Antibody design against Blastocystis NDUFA2

The starting design was an antibody Fv seated over the N-terminal helix of its target, subunit NDUFA2 from Blastocystis. All structures and binding effects described here, however plausible, were computed rather than measured.

Target sequence: MAWRYKLGKCLQEVRFLYCESSAGSKGVRDFIEKQYYSLKAMNPILPIIVRECDGTRAKVLARYDYNNMRELDLEDMTDKEVENCMKRLVEIGEVMPKCPTAIPRPESVV

Starting design: VH: QVQLVQSGAEVKKPGASVKVSCKASGYTFTDYPIVWVRQAPGQGLEWMGDLIIINGYAFYSENFKGRVTMTRDTSTSTVYMELSSLRSEDTAVYYCARLHSEIIVLDHWGQGTLVTVSS VL: DIQMTQSPSSLSASVGDRVTITCQASQDVGYDLSWYQQKPGKAPKLLIYYTSRLADGVPSRFSGSGSGQDYTLTISSLQPEDFATYYCLQDYDEDRTFGQGTKLEIK

Structure prediction before any mutation:
């Protein structure tokens, strides 16, 4: 639950790229179908851009503060694996400056 | 100053419905989601769902299988949780809690509403 | 679904003791772990969020630590008002799951 509310706190933009028909994009299509509207409802200001492109590999691009970008390959993932990638994008943002939910970096444990 | 004041205890028969209210004060009502949690006698806490106040969108726990409906009235700063097709195992204290919009945790809780389902 | 298992289920301790309560997740929950205190007949109260951060007004004798699947709530010097049941909460996945609780009794 929490990562869904944090998405717009730590990210400035999310962009999904995928193929409308390929087997490799099925997980991204399923994730968007199941979770797009709920993510928009929880993050009404956050741009969540969905682009269908024939022949493209499935991917997600996150934009952070200072135009820092991260790209994750989503090809052949399930919708649950895509969700885990979204959690990872939130975790990356949580160690960046100006994230209101900022936390210690995971490797900084004693 | 943040307060969540819930409606009084209810006694219901199996198969009936109950609607619990939660009136918020001391903050900007639409800025914070409301979460419902219940606690059966002598048991732990169970999450029921989240209601996003600004747009009325609700997330429900699968455990309630479409028996729960969460609504709000922004003119009265009041949230409602309705549970239908009541069973004896629905006997519990029902809590509303505010979800802090910045740190995403349950920071203020209502006093609880006992709902008793007796056969 | 993520399962949360607290240990011990109950314990008794004396005023001034150091008390440790653990919470184990069935899978990695990252930093999305919070702790709540509930006194008899009362609503839960937030103690710790993001694994280790104290909520406003919570005494500094409370601390939290952990990562991955193993989390700890510590009370460094137990006070009489700390008699309560303690719950961990994960909200990492699509659900919110509480631990079953740990009842702390003061001798």
């Amino acid at each position: 639950m929490a990562w869904r509310y944090k998405l717009g706190k730590c990210l400035q933009e999310v962009r999904f790229l995928y193929c409308e028909s390929s087997a490799g994009s099925k997980g991204v299509r399923d994730f968007i179908e199941k979770q797009y509207y709920s993510l928009k409802a929880m993050n009404p200001i956050l741009p969540i851009i969905v682009r269908e492109c024939d022949g493209t590999r499935a991917k997600v691009l996150a934009r952070y503060d200072y135009n820092n970008m991260r790209e994750l390959d989503l090809e052949d993932m399930t919708d649950k694996e895509v969700e885990n990638c979204m959690k990872r994008l939130v975790e990356i943002g949580e160690v960046m400056p100006k994230c209101p939910t900022a936390i210690p970096r995971p490797e900084s444990v004693v | 100053q943040v307060q969540l004041v819930q409606s009084g205890a209810e006694v219901k028969k199996p198969g009936a419905s109950v609607k619990v209210s939660c009136k918020a004060s001391g903050y900007t009502f639409t800025d914070y989601p409301i979460v419902w949690v219940r606690q059966a006698p002598g048991q732990g806490l169970e999450w029921m769902g989240d209601l996003i106040i600004i747009n009325g969108y609700a997330f429900y726990s699968e455990n309630f299988k479409g028996r729960v409906t969460m609504t709000r009235d922004t003119s009265t700063s009041t949230v409602y949780m309705e549970l239908s097709s009541l069973r004896s195992e629905d006997t519990a204290v029902y809590y509303c809690a505010r979800l802090h919009s910045e740190i995403i945790v349950l920071d203020h809780w209502g006093q609880g509403t006992l709902v008793t389902v007796s056969s | 679904d993520i399962q949360m298992t607290q240990s011990p289920s109950s314990l008794s301790a004396s005023v001034g003791d150091r008390v440790t309560i653990t919470c184990q997740a069935s899978q990695d929950v990252g930093y999305d772990l919070s702790w709540y205190q509930q006194k008899p007949g009362k609503a839960p109260k937030l103690l710790i969020y993001y694994t280790s951060r104290l909520a406003d007004g919570v005494p500094s004798r409370f601390s939290g630590s952990g990562s991955g699947q193993d989390y700890t709530l510590t009370i460094s010097s137990l006070q009489p008002e700390d008699f309560a049941t303690y719950y961990c909460l994960q909200d990492y996945d699509e659900d919110r799951t509480f631990g079953q609780g740990t009842k702390l009794e003061i001798k």

Binder residues carry H: or L: for the heavy or light chain, and target residues have no prefix. Numbering is sequential along each chain.

The heavy chain surrounded Tyr5 with H:Pro33, H:Ile52, H:Leu99 and H:Ile104, and hydrogen-bonded to it through H:Asp50. Its CDR-H2 also covered Ser38, Ala41 and Met42, while CDR-L3 held the backbone of Met1 and Ala2. Salt bridges joined L:Asp32 to Lys6, H:Glu102 to Lys9 and L:Glu94 to Lys80. Each candidate was made from, and compared with, the best design so far, called the reference.

1. The reading on H:Pro33Trp/L:Tyr50Gln/L:Glu94Thr was a large predicted loss in affinity. No reliable pose emerged. The original residues had touched Tyr5, the Lys6/Thr101/Ile103 patch and Lys80, respectively. Tryptophan may have crowded Tyr5, but the replacements could not be judged separately.

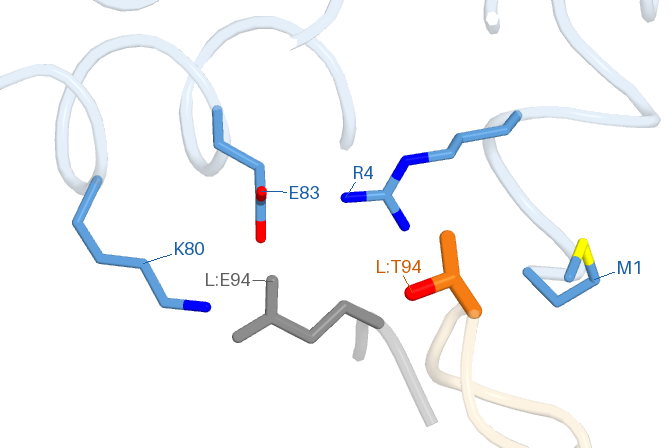
L:Glu94Thr near Met1, Arg4, Lys80 and Glu83, with the old side chain gray, the new one orange and target residues blue. Throughout, dashed lines are the polar contacts of just the one model drawn; some don't hold up in repeat predictions, and the text doesn't count them.

2. Given H:Asp50Leu/L:Tyr92Glu, the binder was expected to bind far worse. It could not be placed with confidence. Leucine could not supply the hydrogen bond to Tyr5, and glutamate replaced a ring that had rested on Lys87; either might have mattered.

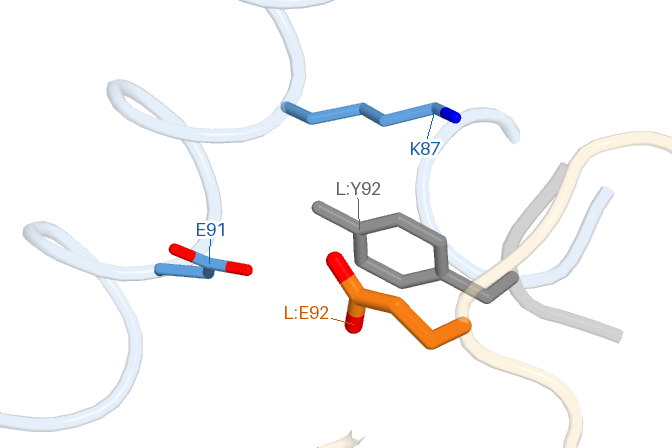
L:Tyr92Glu near Lys87 and Glu91.

3. Once H:Ile104Asn was introduced, the modelled interaction stayed about as strong. This CDR-H3 residue kept Ala2 but let go of Tyr5. The pose shifted, and new packing against Lys9 and Ala2 may have offset the losses. The reference stood.

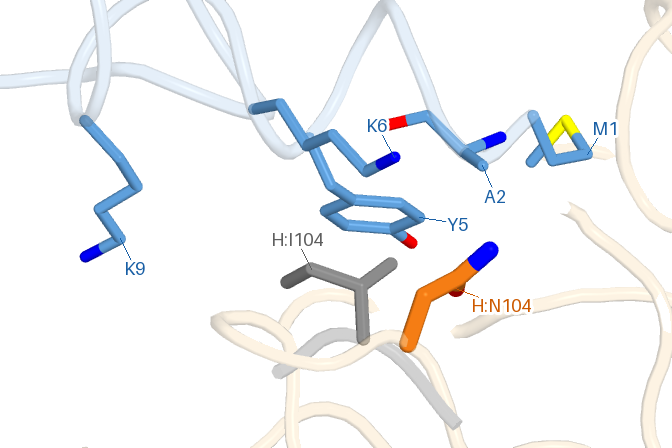
H:Ile104Asn near Ala2, Tyr5, Lys6 and Lys9.

4. Against the target, H:Asp50Glu/L:Asp32Ile made for a worse predicted binder. The longer acid still hydrogen-bonded to Tyr5 and now packed against it, though the pose moved and contacts with Ala41 were lost. Isoleucine in CDR-L1 only grazed Ala2 and Lys6, so the missing salt bridge was a plausible cost.

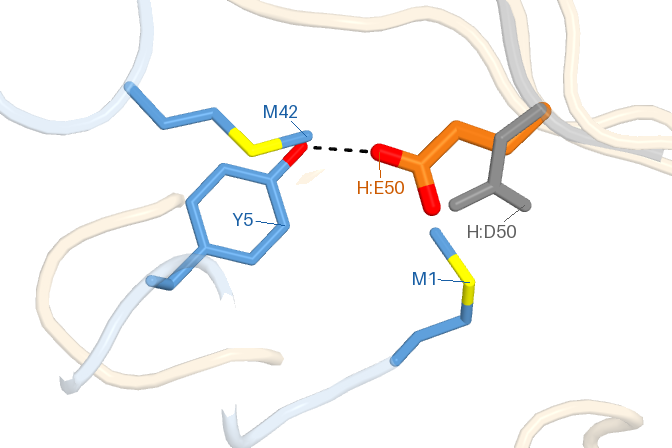
H:Asp50Glu near Met1, Tyr5 and Met42, with the old binder laid onto the new pose.

5. Per the model, H:Ile52Phe/H:Ile104Pro/L:Tyr31Asp impaired recognition. Phenylalanine kept Met42 and proline kept Ala2, but both lost Tyr5, while aspartate gave up the packing on Ile103. In the shifted pose H:Pro33 and H:Asp50 also left Tyr5, suggesting that its pocket had come apart.

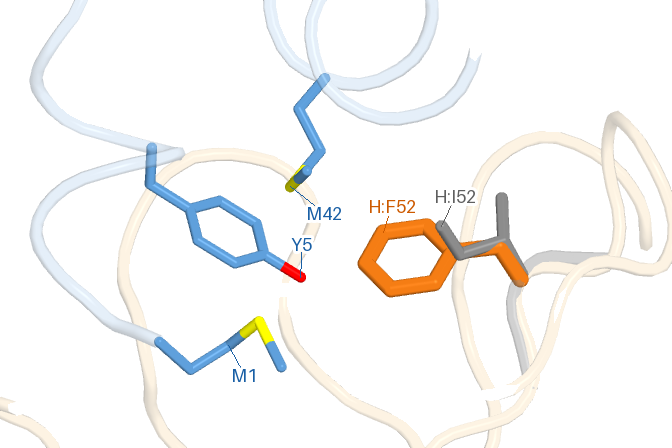
H:Ile52Phe near Met1, Tyr5 and Met42, with the old binder laid onto the new pose.

6. With L:Tyr31Lys/L:Tyr92Asp, predicted binding improved. In a shifted pose, aspartate turned the packing on Lys87 into a salt bridge and made a backbone hydrogen bond with Met1. Lysine lost Ile103 and found no steady partner. The charge pairing offered a possible explanation, although this pair alone could not establish it. The candidate became the reference.

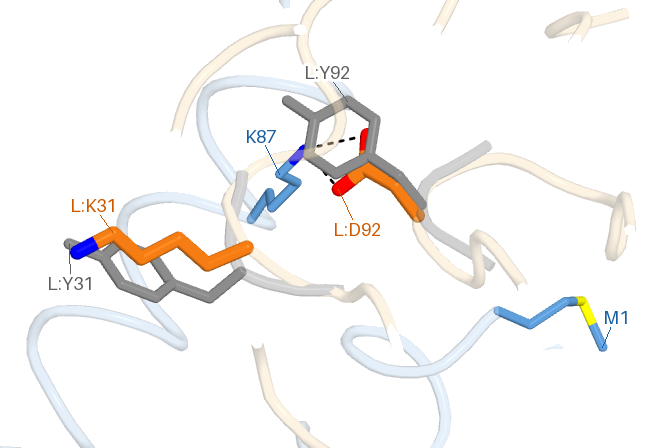
L:Tyr92Asp and L:Tyr31Lys with Met1 and Lys87, the old binder laid onto the new pose.

7. The reading on H:Asn55Arg/H:Phe59Trp was probably no real difference in predicted affinity. Arginine exchanged a hydrogen bond to the Ala41 backbone for packing on Ala41 and Pro44. Tryptophan retained Met1, Ser38 and Met42 and reached Arg4, so a larger aromatic seemed to fit. Neither was kept.

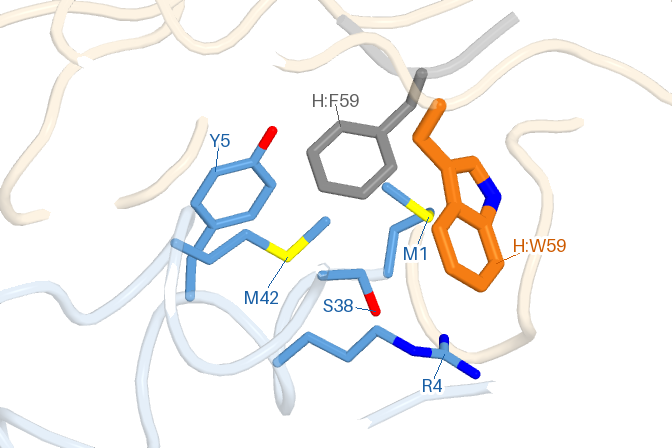
H:Phe59Trp near Met1, Arg4, Ser38 and Met42.

8. Given H:Pro33Val/H:Tyr57Phe/L:Asp95Pro, the binder was expected to bind better. Valine still packed against Tyr5, and phenylalanine against Ser38 and Ala41. Proline made no steady contact where aspartate had brushed Met1, but may have stiffened CDR-L3. In that loop, L:Asp91 gained a hydrogen bond to the Met1 backbone, and L:Asp93 traded its backbone bonds for a salt bridge with Lys80. All three replacements entered the reference, their individual contributions unknown.

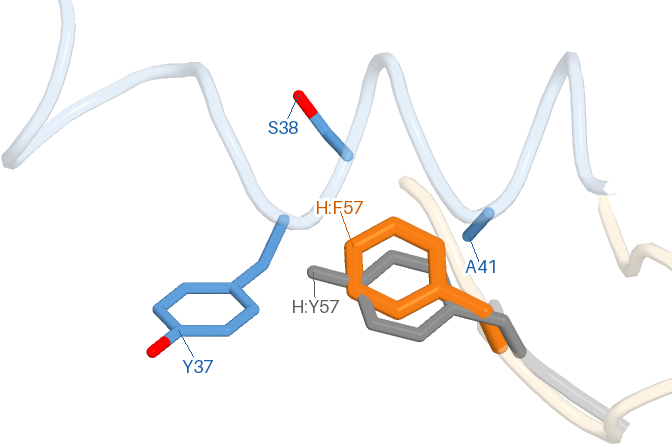
H:Tyr57Phe near Tyr37, Ser38 and Ala41.

9. Once L:Asp92Tyr was introduced, the modelled interaction strengthened. The restored tyrosine kept the backbone bond with Met1 and lay against Lys87, while neighbouring L:Asp93 took over the salt bridge. The lysine thus had both a ring and an acid as partners, probably a better arrangement. This became the reference, and hinted that L:Lys31 had contributed to the gain in candidate 6.

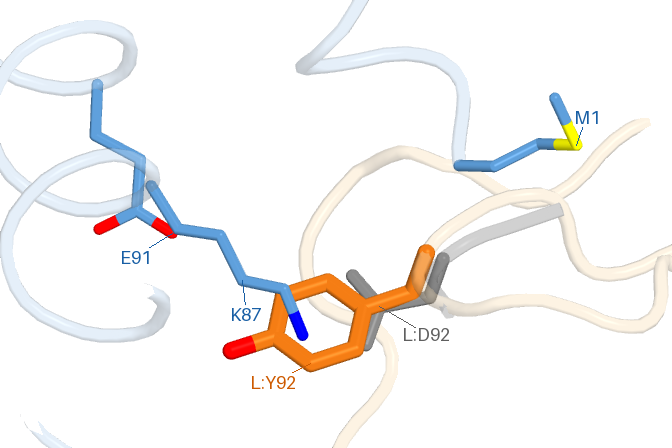
L:Asp92Tyr near Met1, Lys87 and Glu91.

10. Against the target, H:Ile52Val/L:Thr51Ile made for a better predicted binder. Valine kept Met42 but lost Tyr5, and light-chain position 51 had no steady contact before or after. The benefit therefore seemed indirect: L:Lys31 now formed a salt bridge with the target's Glu94 and a hydrogen bond to the Thr101 backbone, while L:Tyr50 packed against Thr101. Both replacements joined the reference.

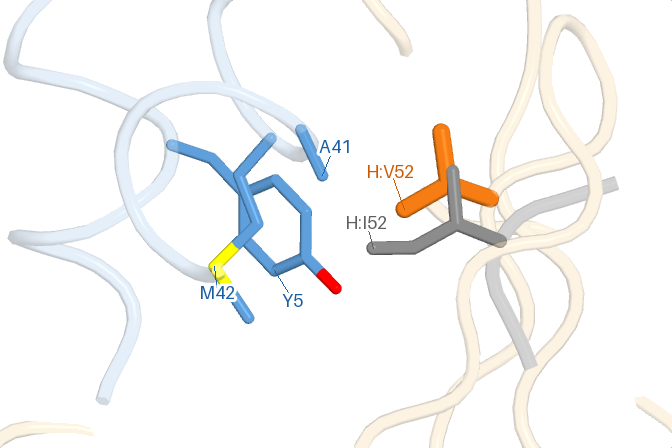
H:Ile52Val near Tyr5, Ala41 and Met42.

11. Per the model, H:Val33Ile/H:Phe59Asp impaired recognition. Isoleucine preserved the contact with Tyr5, but aspartate kept only Met42, losing Met1 and Arg4. The salt bridge from H:Glu102 to Lys9 also disappeared. A short acid was probably a poor substitute for a ring between methionines.

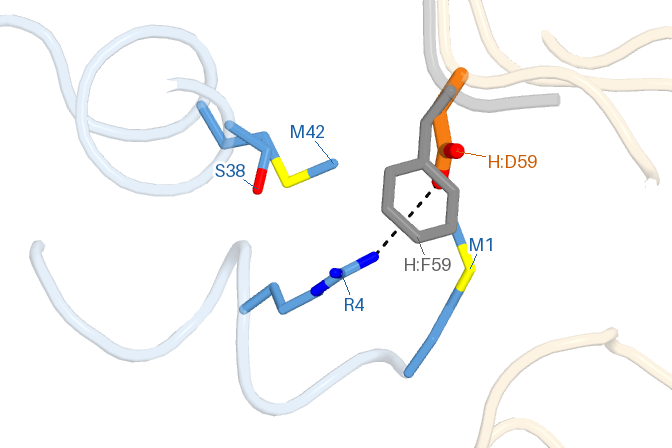
H:Phe59Asp near Met1, Arg4, Ser38 and Met42.

12. With L:Asp32Glu/L:Arg96Lys, predicted binding was essentially unaffected. Glutamate maintained the salt bridge with Lys6 and added packing on Ala2, but approached the like charge of the target's Glu94. Lysine lay against Met1 as arginine had. Conserving the charges apparently sufficed, and the reference stood.

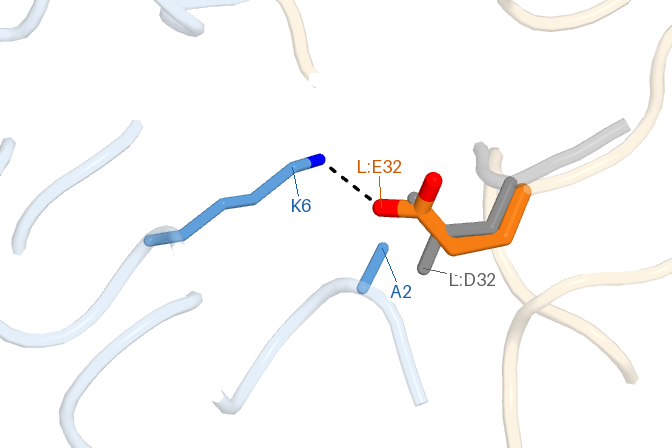
L:Asp32Glu near Ala2 and Lys6.

13. The reading on H:Val52Ile/H:Phe59Lys was a predicted loss in affinity. Isoleucine added Tyr5 and Ala41 to its Met42 contact. Lysine still touched both methionines but brought positive charge close to Arg4, and the Lys9 salt bridge again vanished. Together with candidate 11, this suggested that heavy-chain position 59 preferred a ring to either charge, though neither test isolated it.

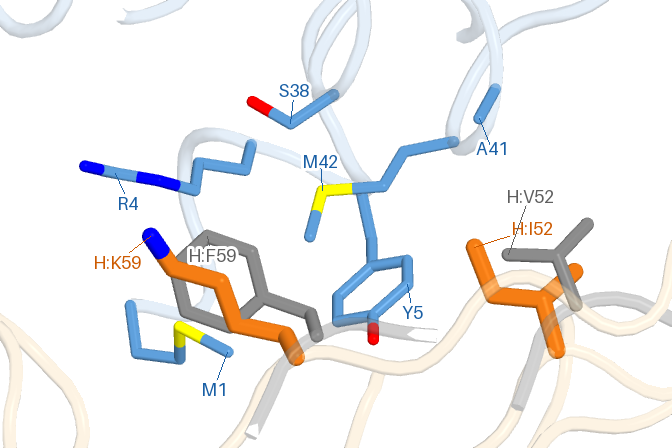
H:Phe59Lys and H:Val52Ile near Met1, Arg4, Tyr5, Ala41 and Met42.

14. Given L:Tyr50Asp, the binder was expected to bind about as well. This CDR-L2 residue lost its packing on Thr101 and only skimmed Lys6, without a salt bridge. Neighbouring contacts with Thr101 and Pro104 went too, suggesting that this edge contributed little. The replacement was not kept.

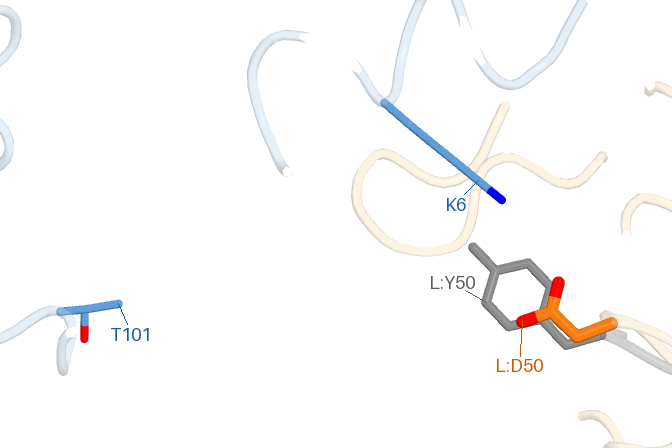
L:Tyr50Asp near Lys6 and Thr101.

15. Once H:Asp50Asn/L:Asp32Leu/L:Asp93Gln was introduced, the modelled interaction weakened greatly. No dependable pose remained. The replacements neutralized the acids that had engaged Tyr5, Lys6, and Lys80 with Lys87. Losing so much charge complementarity on a lysine-rich surface was the likely cause, with no single position identifiable as responsible.

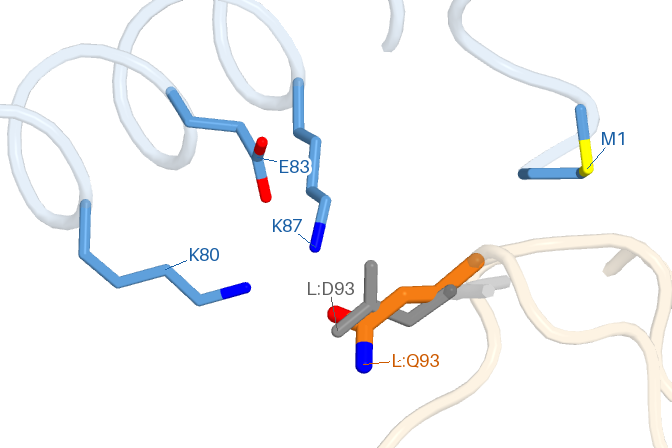
L:Asp93Gln near Met1, Lys80, Glu83 and Lys87, with the variant laid onto the earlier pose.

16. Against the target, H:Leu99Ser made for a worse predicted binder. Leucine in CDR-H3 had packed against Tyr5, whereas serine made no steady contact. Distant light-chain contacts with the target's Glu94 and Thr101 were also lost. The small polar side chain probably left the pocket underfilled.

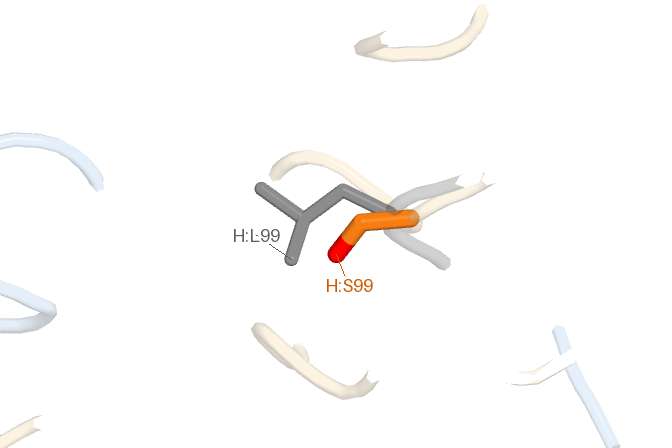
H:Leu99Ser, with the old binder laid onto the new pose and no target residue close enough to be drawn.

17. Per the model, H:Leu99Trp severely impaired recognition. Tryptophan touched Ala2 as well as Tyr5, but the pose shifted. H:Ile104 lost Tyr5, H:Ser101 lost its backbone bond to Lys9, and L:Lys31 lost its salt bridge, despite new hydrogen bonds from CDR-L3. With serine apparently too small and tryptophan too large, the position seemed to need leucine's intermediate size.

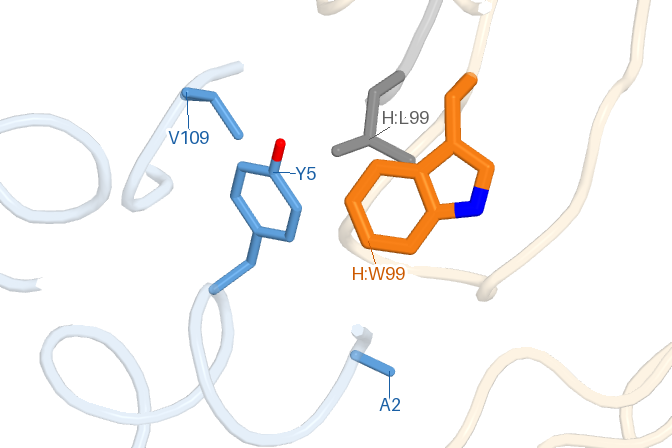
H:Leu99Trp near Ala2, Tyr5 and Val109.

18. With H:Val52Pro/L:Tyr92Phe, predicted binding suffered greatly. Phenylalanine reproduced tyrosine's contacts with Met1 and Lys87. Proline lost Met42 and scarcely reached Tyr5, while H:Phe59 let go of Arg4. Distortion of CDR-H2 by proline was the likelier explanation, although the missing tyrosine hydroxyl could not be excluded.

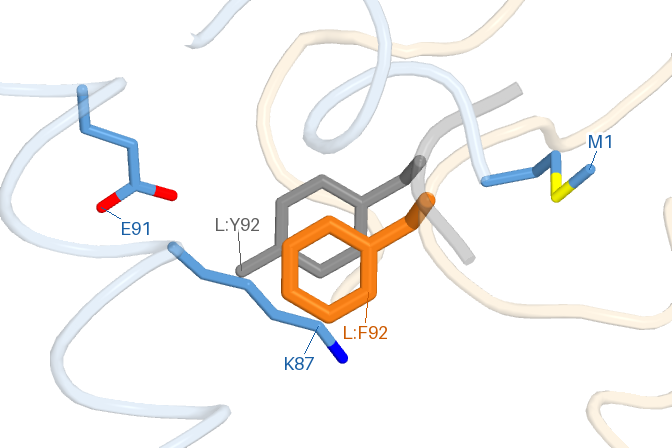
L:Tyr92Phe near Met1, Lys87 and Glu91.

The best design overall was candidate 10, which had a confidently modelled interface and was predicted to bind far better than the start. It carried H:Pro33Val/H:Ile52Val/H:Tyr57Phe/L:Tyr31Lys/L:Thr51Ile/L:Asp95Pro.

Final design: VH: QVQLVQSGAEVKKPGASVKVSCKASGYTFTDYVIVWVRQAPGQGLEWMGDLVIINGFAFYSENFKGRVTMTRDTSTSTVYMELSSLRSEDTAVYYCARLHSEIIVLDHWGQGTLVTVSS VL: DIQMTQSPSSLSASVGDRVTITCQASQDVGKDLSWYQQKPGKAPKLLIYYISRLADGVPSRFSGSGSGQDYTLTISSLQPEDFATYYCLQDYDEPRTFGQGTKLEIK

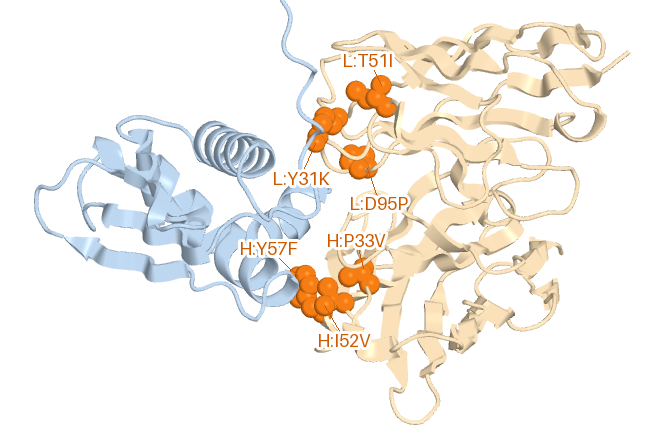
The final complex, with the target pale blue, the binder pale orange and side chains that differ from the start as orange spheres.

For this target, the predictions favored a snug pocket around Tyr5, with modest hydrophobic side chains at H:33 and H:99 and a hydrogen-bonding acid at H:50. Beside it, they favored valine at H:52 against Met42, and aromatics at H:57 and H:59 over Ser38, Ala41 and the methionines. CDR-L3 held the N-terminal backbone, with tyrosine at L:92 against Lys87. The target's lysines were matched by acids at L:32, L:93 and H:102, and its Glu94 by lysine at L:31. H:104 and L:50 were more tolerant.

The clearest things to avoid were a much smaller or much larger residue at H:99. On the less direct evidence of combined replacements, the predictions also disfavored tryptophan at H:33, charge at H:59, proline at H:52, and removing the acids facing Tyr5 and the lysines.